# Side-chain replacements in a nanobody against a Streptomyces recombinase domain protein

The target was a resolvase/invertase-type recombinase catalytic domain-containing protein from Streptomyces.

Target sequence: MRRRKLTFGLYADAEGLARVRSLVEDAVASGGARITTMSERPAADAYDFLAAQWAVEHPGQSSGARQPIELRVRLLCSLRTRRSLRKAVIEALCPEGTAPHTCHVPWSAA

Starting nanobody, numbered sequentially: DVQLVESGGGLVQAGGSLRLSCAASGFTFGNDLFYWGRQAPGKGREWVSGILVNTDSTAYASSVKGRFTISRDNAKNTLYLQMNNLKPEDTALYYCAKWDQSRGSGYYWGQGTQVTVSS

The predicted pose of the binder on its target:
Amino acid sequence: MRRRKLTFGLYADAEGLARVRSLVEDAVASGGARITTMSERPAADAYDFLAAQWAVEHPGQSSGARQPIELRVRLLCSLRTRRSLRKAVIEALCPEGTAPHTCHVPWSAA
Amino acid sequence: DVQLVESGGGLVQAGGSLRLSCAASGFTFGNDLFYWGRQAPGKGREWVSGILVNTDSTAYASSVKGRFTISRDNAKNTLYLQMNNLKPEDTALYYCAKWDQSRGSGYYWGQGTQVTVSS
Repeated sequence: MRRRKLTFGLYADAEGLARVRSLVEDAVASGGARITTMSERPAADAYDFLAAQWAVEHPGQSSGARQPIELRVRLLCSLRTRRSLRKAVIEALCPEGTAPHTCHVPWSAA
Repeated sequence: DVQLVESGGGLVQAGGSLRLSCAASGFTFGNDLFYWGRQAPGKGREWVSGILVNTDSTAYASSVKGRFTISRDNAKNTLYLQMNNLKPEDTALYYCAKWDQSRGSGYYWGQGTQVTVSS
């Protein structure tokens, strides 16, 4: 069990960010990990391409209060568990996986 | 191997035009976002324009809307950026990029092509 980090780029408003935080908490509650911190910052410098993704996927729609955000999750877990949690969060955000889709919360994960 | 090679940059006077090209290889077009970004000296990267390959849906940053046009040629596997009415603030290294959300972090980008707009 070691300290590990998950980093998500998001294009989110407050509601979208809250939903992603809840998805992370739910995935961790399934076992094998403990969240030590979960923090966010404005991240237009790193994730502005998610705004471009929103724009092409939602023609003619306002993005409202969405902004590029970096969500950083620090964990105590095994590497295998980190890999599983990352996959679980992505699958909950993007059920179709490899297919294009209309996202309310565009994302990037590391 | 995914490769993106930009060309068409140069020195141009304000009000002028340039057409940038991005030759792409090492992949099959699918559900990708292709995207032009730029980085001015001493500044962070910013997106300029994107195109979603499977629908041809396009988008533009507000600073370039109405002046720049993104397009692609599937037969040549090439992405273009037509830049009209160029301004000194458009001076930057322009790069094309491919983003595939399905891979989580499948972000590829080229070395870029320099555009310099003199007043």

All structures and effects on binding described here were computed predictions, not measurements.

## Round 1: Y35W, A59L, Q101R, S105R

This variant was predicted to bind worse than the starting design. Binder Y35 had hydrogen-bonded to target D48, and A59 had rested against target A55 and V56. Larger residues may have crowded this helix, but no reliable binding geometry emerged.

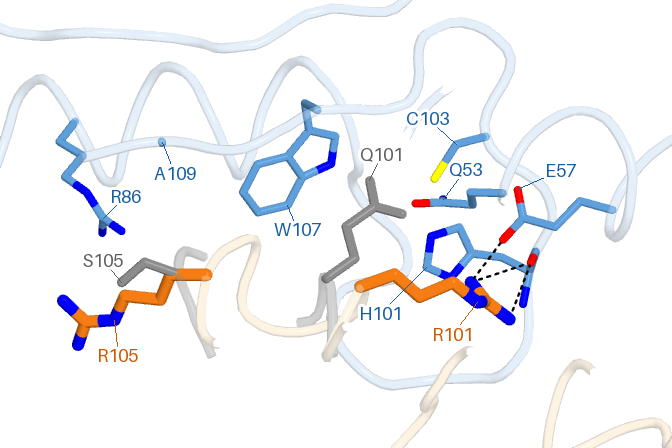
Q101R and S105R (old side chains gray, new orange) with target Q53, E57 and A109 (blue). The close-ups each come from a single predicted structure, whose polar contacts are dashed; the text goes by what most predictions agree on, which may be fewer bonds.

## Round 2: G50M, A59L, W99H, Q101L

Judged against the starting design, the predicted hold was looser. Binder W99 had lain against target F49 and S108 and hydrogen-bonded to Q53. Histidine offers less nonpolar surface, although the variant's uncertain placement left the cause open.

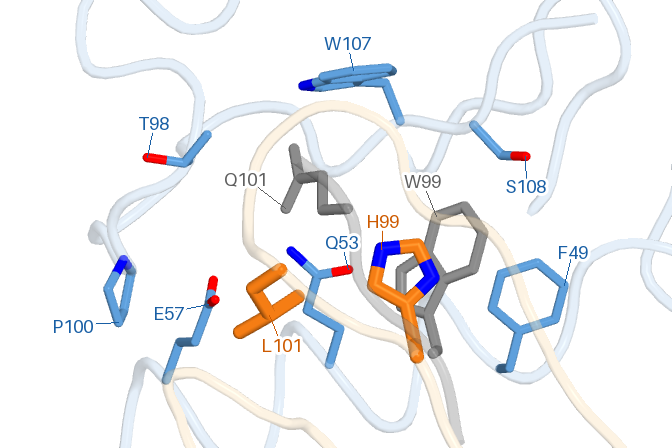
W99H and Q101L, overlaid on the earlier pose, with target F49, Q53 and E57.

## Round 3: Y35F, L52E, S57P, G104Y

The modelled variant engaged the target far less strongly than the starting design and could not be placed reliably. It lacked the hydroxyls of binder Y35 and S57, previously bonded to target D48 and the V56 backbone. L52E also put a charge where leucine had met target V56.

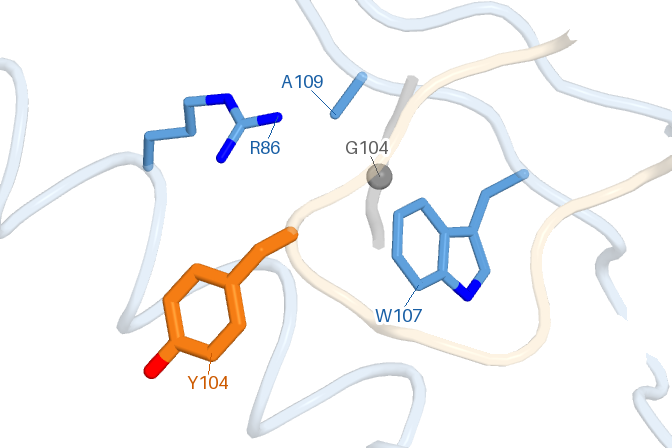
G104Y, overlaid on the earlier pose, with target R86, W107 and A109.

## Round 4: N31D, L52F, W99Y, S105D

These replacements greatly weakened predicted binding. They reshaped the binder side chains covering target V56 and F49 and added two acids at the periphery. Without a dependable complex, their effects could not be separated.

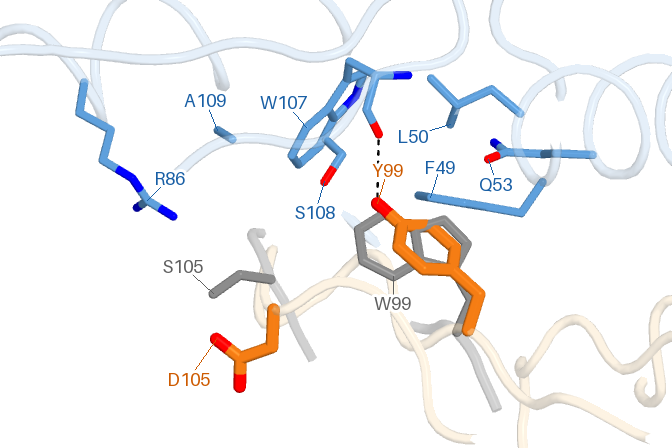
W99Y and S105D with target F49, Q53 and A109.

## Round 5: W99L, Q101R, S102D, G104E

This variant was predicted to bind about as well as the starting design. All four new residues only grazed the target, and hydrogen bonds to target D48, Q53 and A109 disappeared. The contacts did not explain why this cost so little.

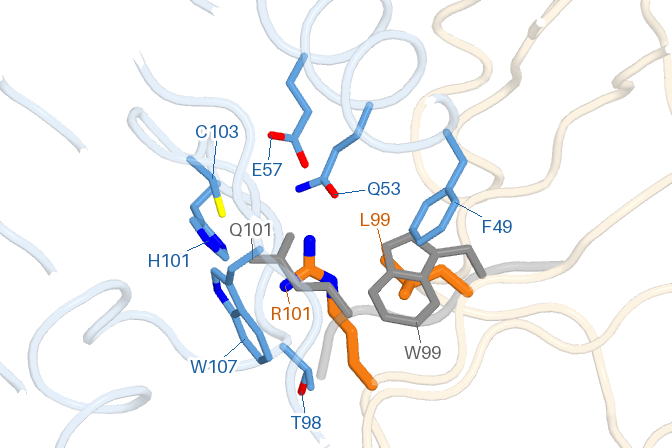
Q101R and W99L with target F49, Q53 and E57.

## Round 6: S105E

With S105E, the computed hold was neither firmer nor looser. Glutamate, like serine, merely brushed target A109. The bond from binder Y35 to target D48 was again lost, suggesting that it was dispensable.

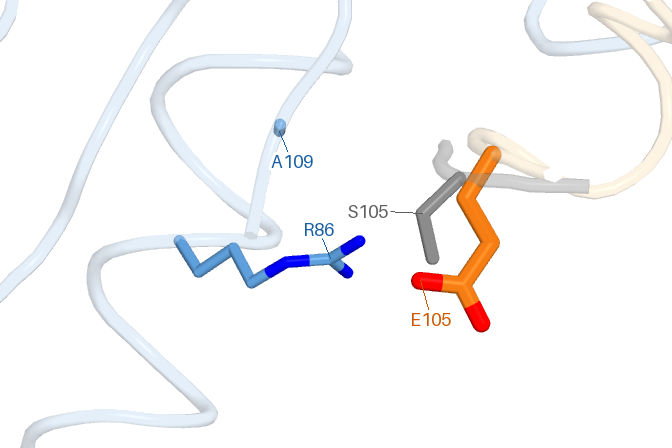
S105E with target R86 and A109.

## Round 7: G50K, L52D, N54F, G104D

The modelled variant engaged the target far less strongly than the starting design, and its position was unresolved. Binder G50 and L52 had both faced target V56, so charges there plausibly suited that nonpolar patch poorly.

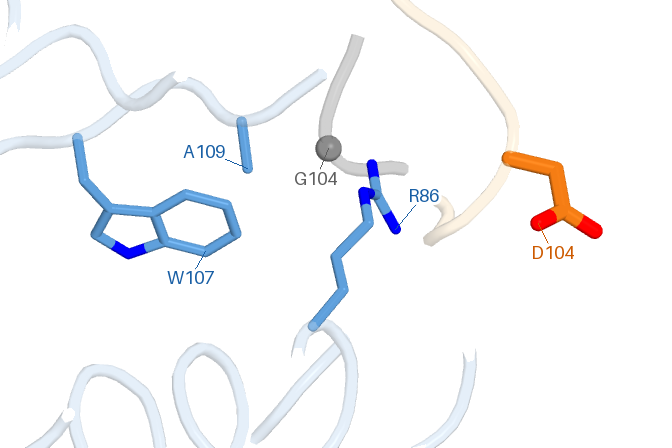
G104D, overlaid on the earlier pose, with target R86, W107 and A109.

## Round 8: L33I, S57T, W99L, G104D

These replacements left predicted binding about level, so the starting design was still retained. Binder I33 kept leucine's contacts with target Q53 and V56. T57 lay against target V56 and P59, and L99 against target F49 and Q53, perhaps offsetting the hydrogen bonds lost at binder positions 57, 99 and 104.

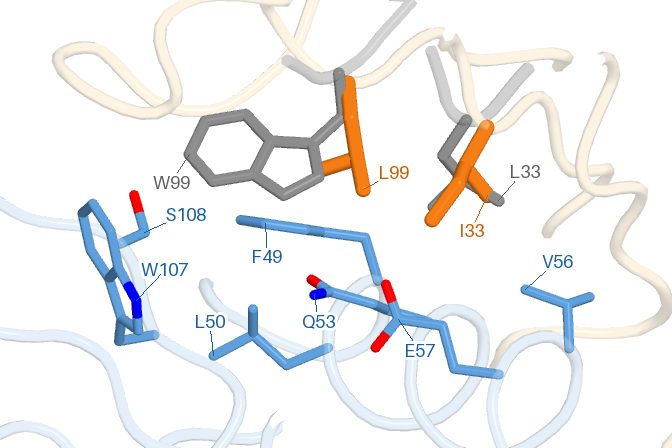
L33I and W99L with target F49, Q53 and V56.

## Round 9: Q101R

The Q101R variant was predicted to bind better and became the best design so far. Glutamine had scarcely reached target Q53 and E57. The longer, positively charged arginine lay against both, formed a salt bridge with E57 and hydrogen-bonded to the target's H101 backbone, which probably explained the gain. Binder W99 also reached target L50, while Y35 lost its bond to target D48.

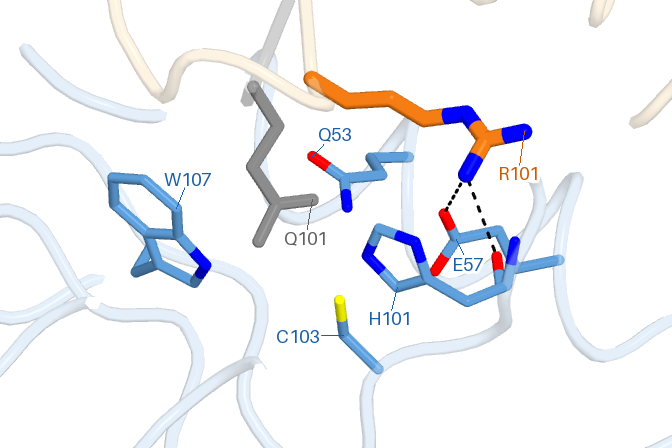
Q101R with target Q53, E57 and H101.

## Round 10: W99L

Judged against the Q101R design, the predicted hold with W99L was looser. Leucine still met target F49 and Q53, but gave up L50, S108 and the Q53 hydrogen bond. Tryptophan's broad ring and NH donor therefore appeared useful, although the combinations in rounds 5 and 8 had tolerated leucine.

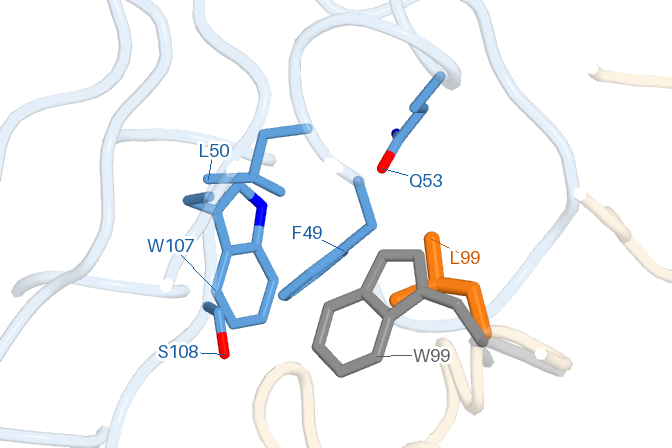
W99L with target F49, L50, Q53 and S108.

## Round 11: S102D

The modelled S102D variant engaged the target about as strongly as the best design so far and was not kept. Serine had rested on target T98, whereas aspartate only skimmed target H101 and W107.

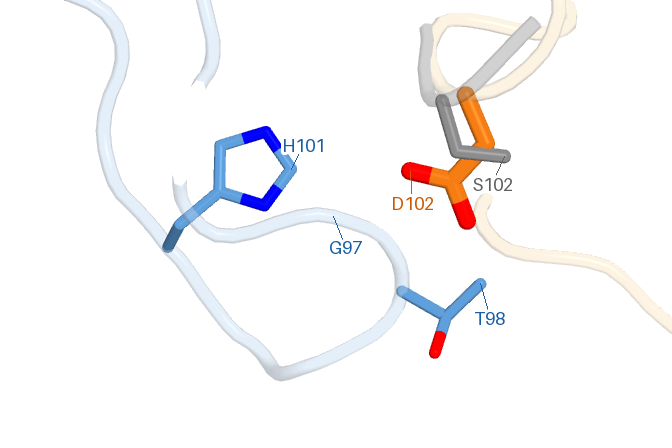
S102D with target G97, T98 and H101.

## Round 12: G50I, S102D, R103P, Y107M

These replacements strengthened predicted binding, and all four were carried forward with Q101R. Where glycine had offered almost nothing, binder I50 fitted against target A52, Q53 and V56. P103 met target I90, while D102 and M107 preserved contacts with target T98 and F49, respectively.

Binder Y35 regained its bond to target D48, and framework R45 bonded to the target's A46 backbone, although binder L33 and S57 lost contacts. Filling the space beside the helix plausibly helped, but G50I was not tested alone.

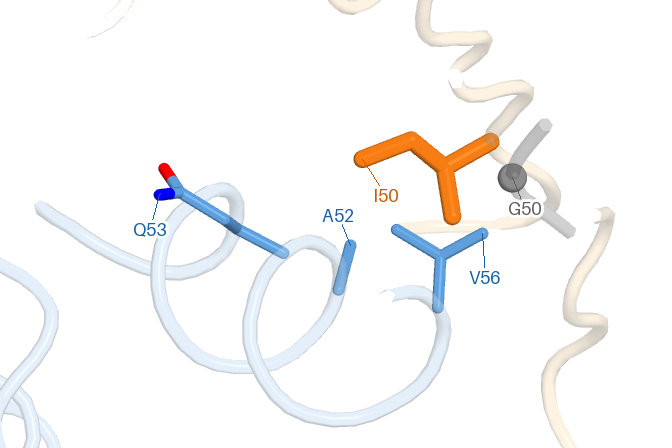
G50I with target A52, Q53 and V56.

## Round 13: A59V

The A59V variant was predicted to bind far worse than the best design so far and yielded no trustworthy complex. Alanine had sat against target A55 and V56, apparently with no room for branching. The losses with A59L in rounds 1 and 2 fitted this reading.

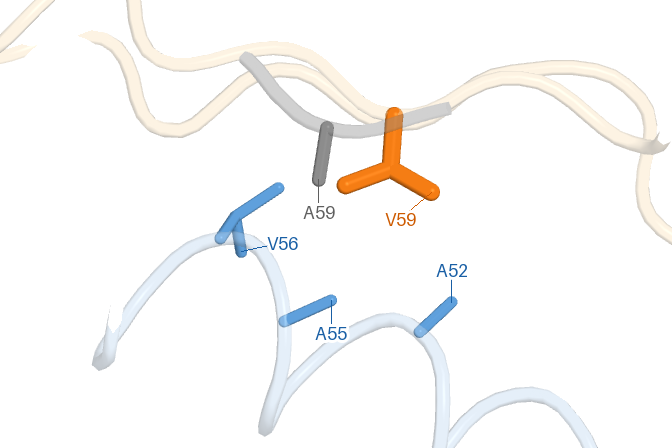
A59V with target A52, A55 and V56.

## Round 14: I50T, L52V, A59S, R101H

Against the best design so far, the computed hold was far looser, with no dependable placement. Three binder residues around target V56 became smaller or more polar, and histidine was unlikely to reproduce arginine's salt bridge with target E57. Any of these could have contributed.

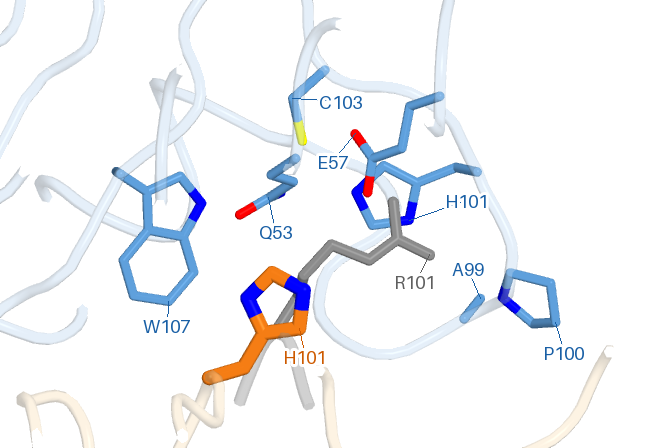
Binder R101H with target Q53, E57 and H101.

## Round 15: I50G, T58I, W99L, M107L

The modelled variant engaged the target far less strongly than the best design so far. Glycine surrendered isoleucine's fit against the helix, and binder L99 lacked the bond to target Q53, although it and L107 still met target F49. Binder Y35 and R45 also lost hydrogen bonds, and renewed contacts from L33 and S57 to target V56 evidently did not compensate.

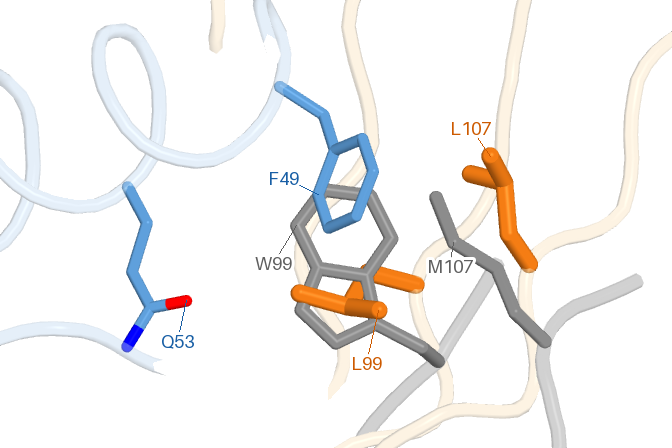
W99L and M107L with target F49 and Q53.

## Round 16: I50G, N54G, P103Y, M107V

These replacements weakened predicted binding. Binder position 50 again lost its close fit, and Y103 lacked proline's contact with target I90, while V107 stayed on target F49. Binder Y35 and R45 lost hydrogen bonds in both I50G variants, suggesting that isoleucine influenced how the nanobody was seated.

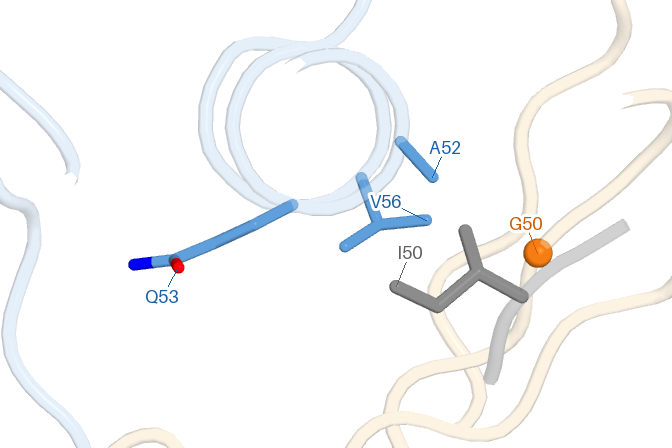
I50G with target A52, Q53 and V56.

## Round 17: L33I, F34M, T58I, G104E

This variant was predicted to bind better than the best design so far and was retained. Binder E104 formed a salt bridge with target R83 where glycine had made no lasting contact, and the P103 backbone gained a hydrogen bond to target R86. Contacts at the other three replaced positions were unchanged. G104E was thus the likeliest contributor, though it was never isolated and had formed no such bridge in round 5.

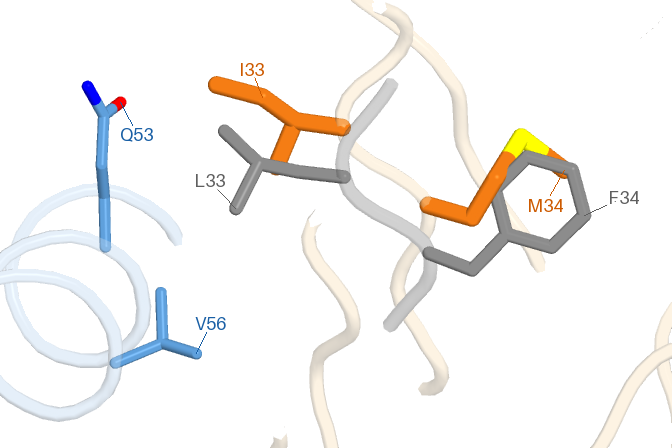
L33I and F34M with target Q53 and V56.

## The combined replacements

The best design overall carried L33I, F34M, G50I, T58I, Q101R, S102D, R103P, G104E and Y107M. It was predicted to bind far better than the starting design, with a confidently modelled interface.

Final sequence: DVQLVESGGGLVQAGGSLRLSCAASGFTFGNDIMYWGRQAPGKGREWVSIILVNTDSIAYASSVKGRFTISRDNAKNTLYLQMNNLKPEDTALYYCAKWDRDPESGMYWGQGTQVTVSS

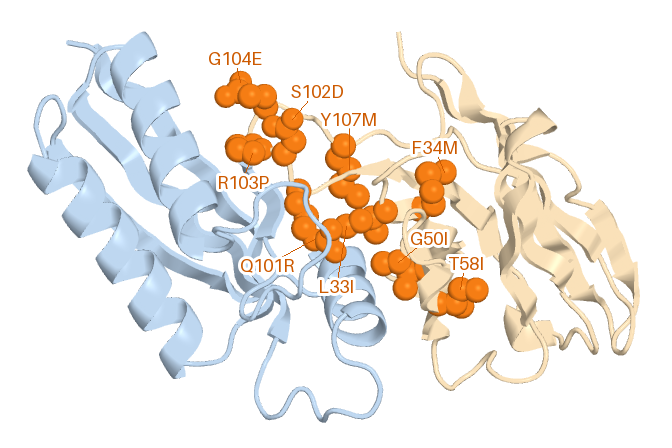
The final complex, with the target pale blue, the binder pale orange and replaced side chains as orange spheres.

The predictions favored a closely fitted, largely nonpolar surface along the target helix from D48 to E57. Binder I33, I50, L52 and a small A59 covered the patch around target Q53 and V56. Binder Y35, W99, M107 and W109 surrounded target F49, while framework R45 and W47 engaged target D48. Around this core, the favored design had complementary charges, with binder R101 opposite target E57 and binder E104 opposite target R83, and placed P103 against target I90.

The predictions disfavored enlarging binder A59 or reducing W99 to leucine. On the weaker evidence of combined replacements, they also disfavored removing the I50 side chain or placing charged residues at binder positions 50 and 52.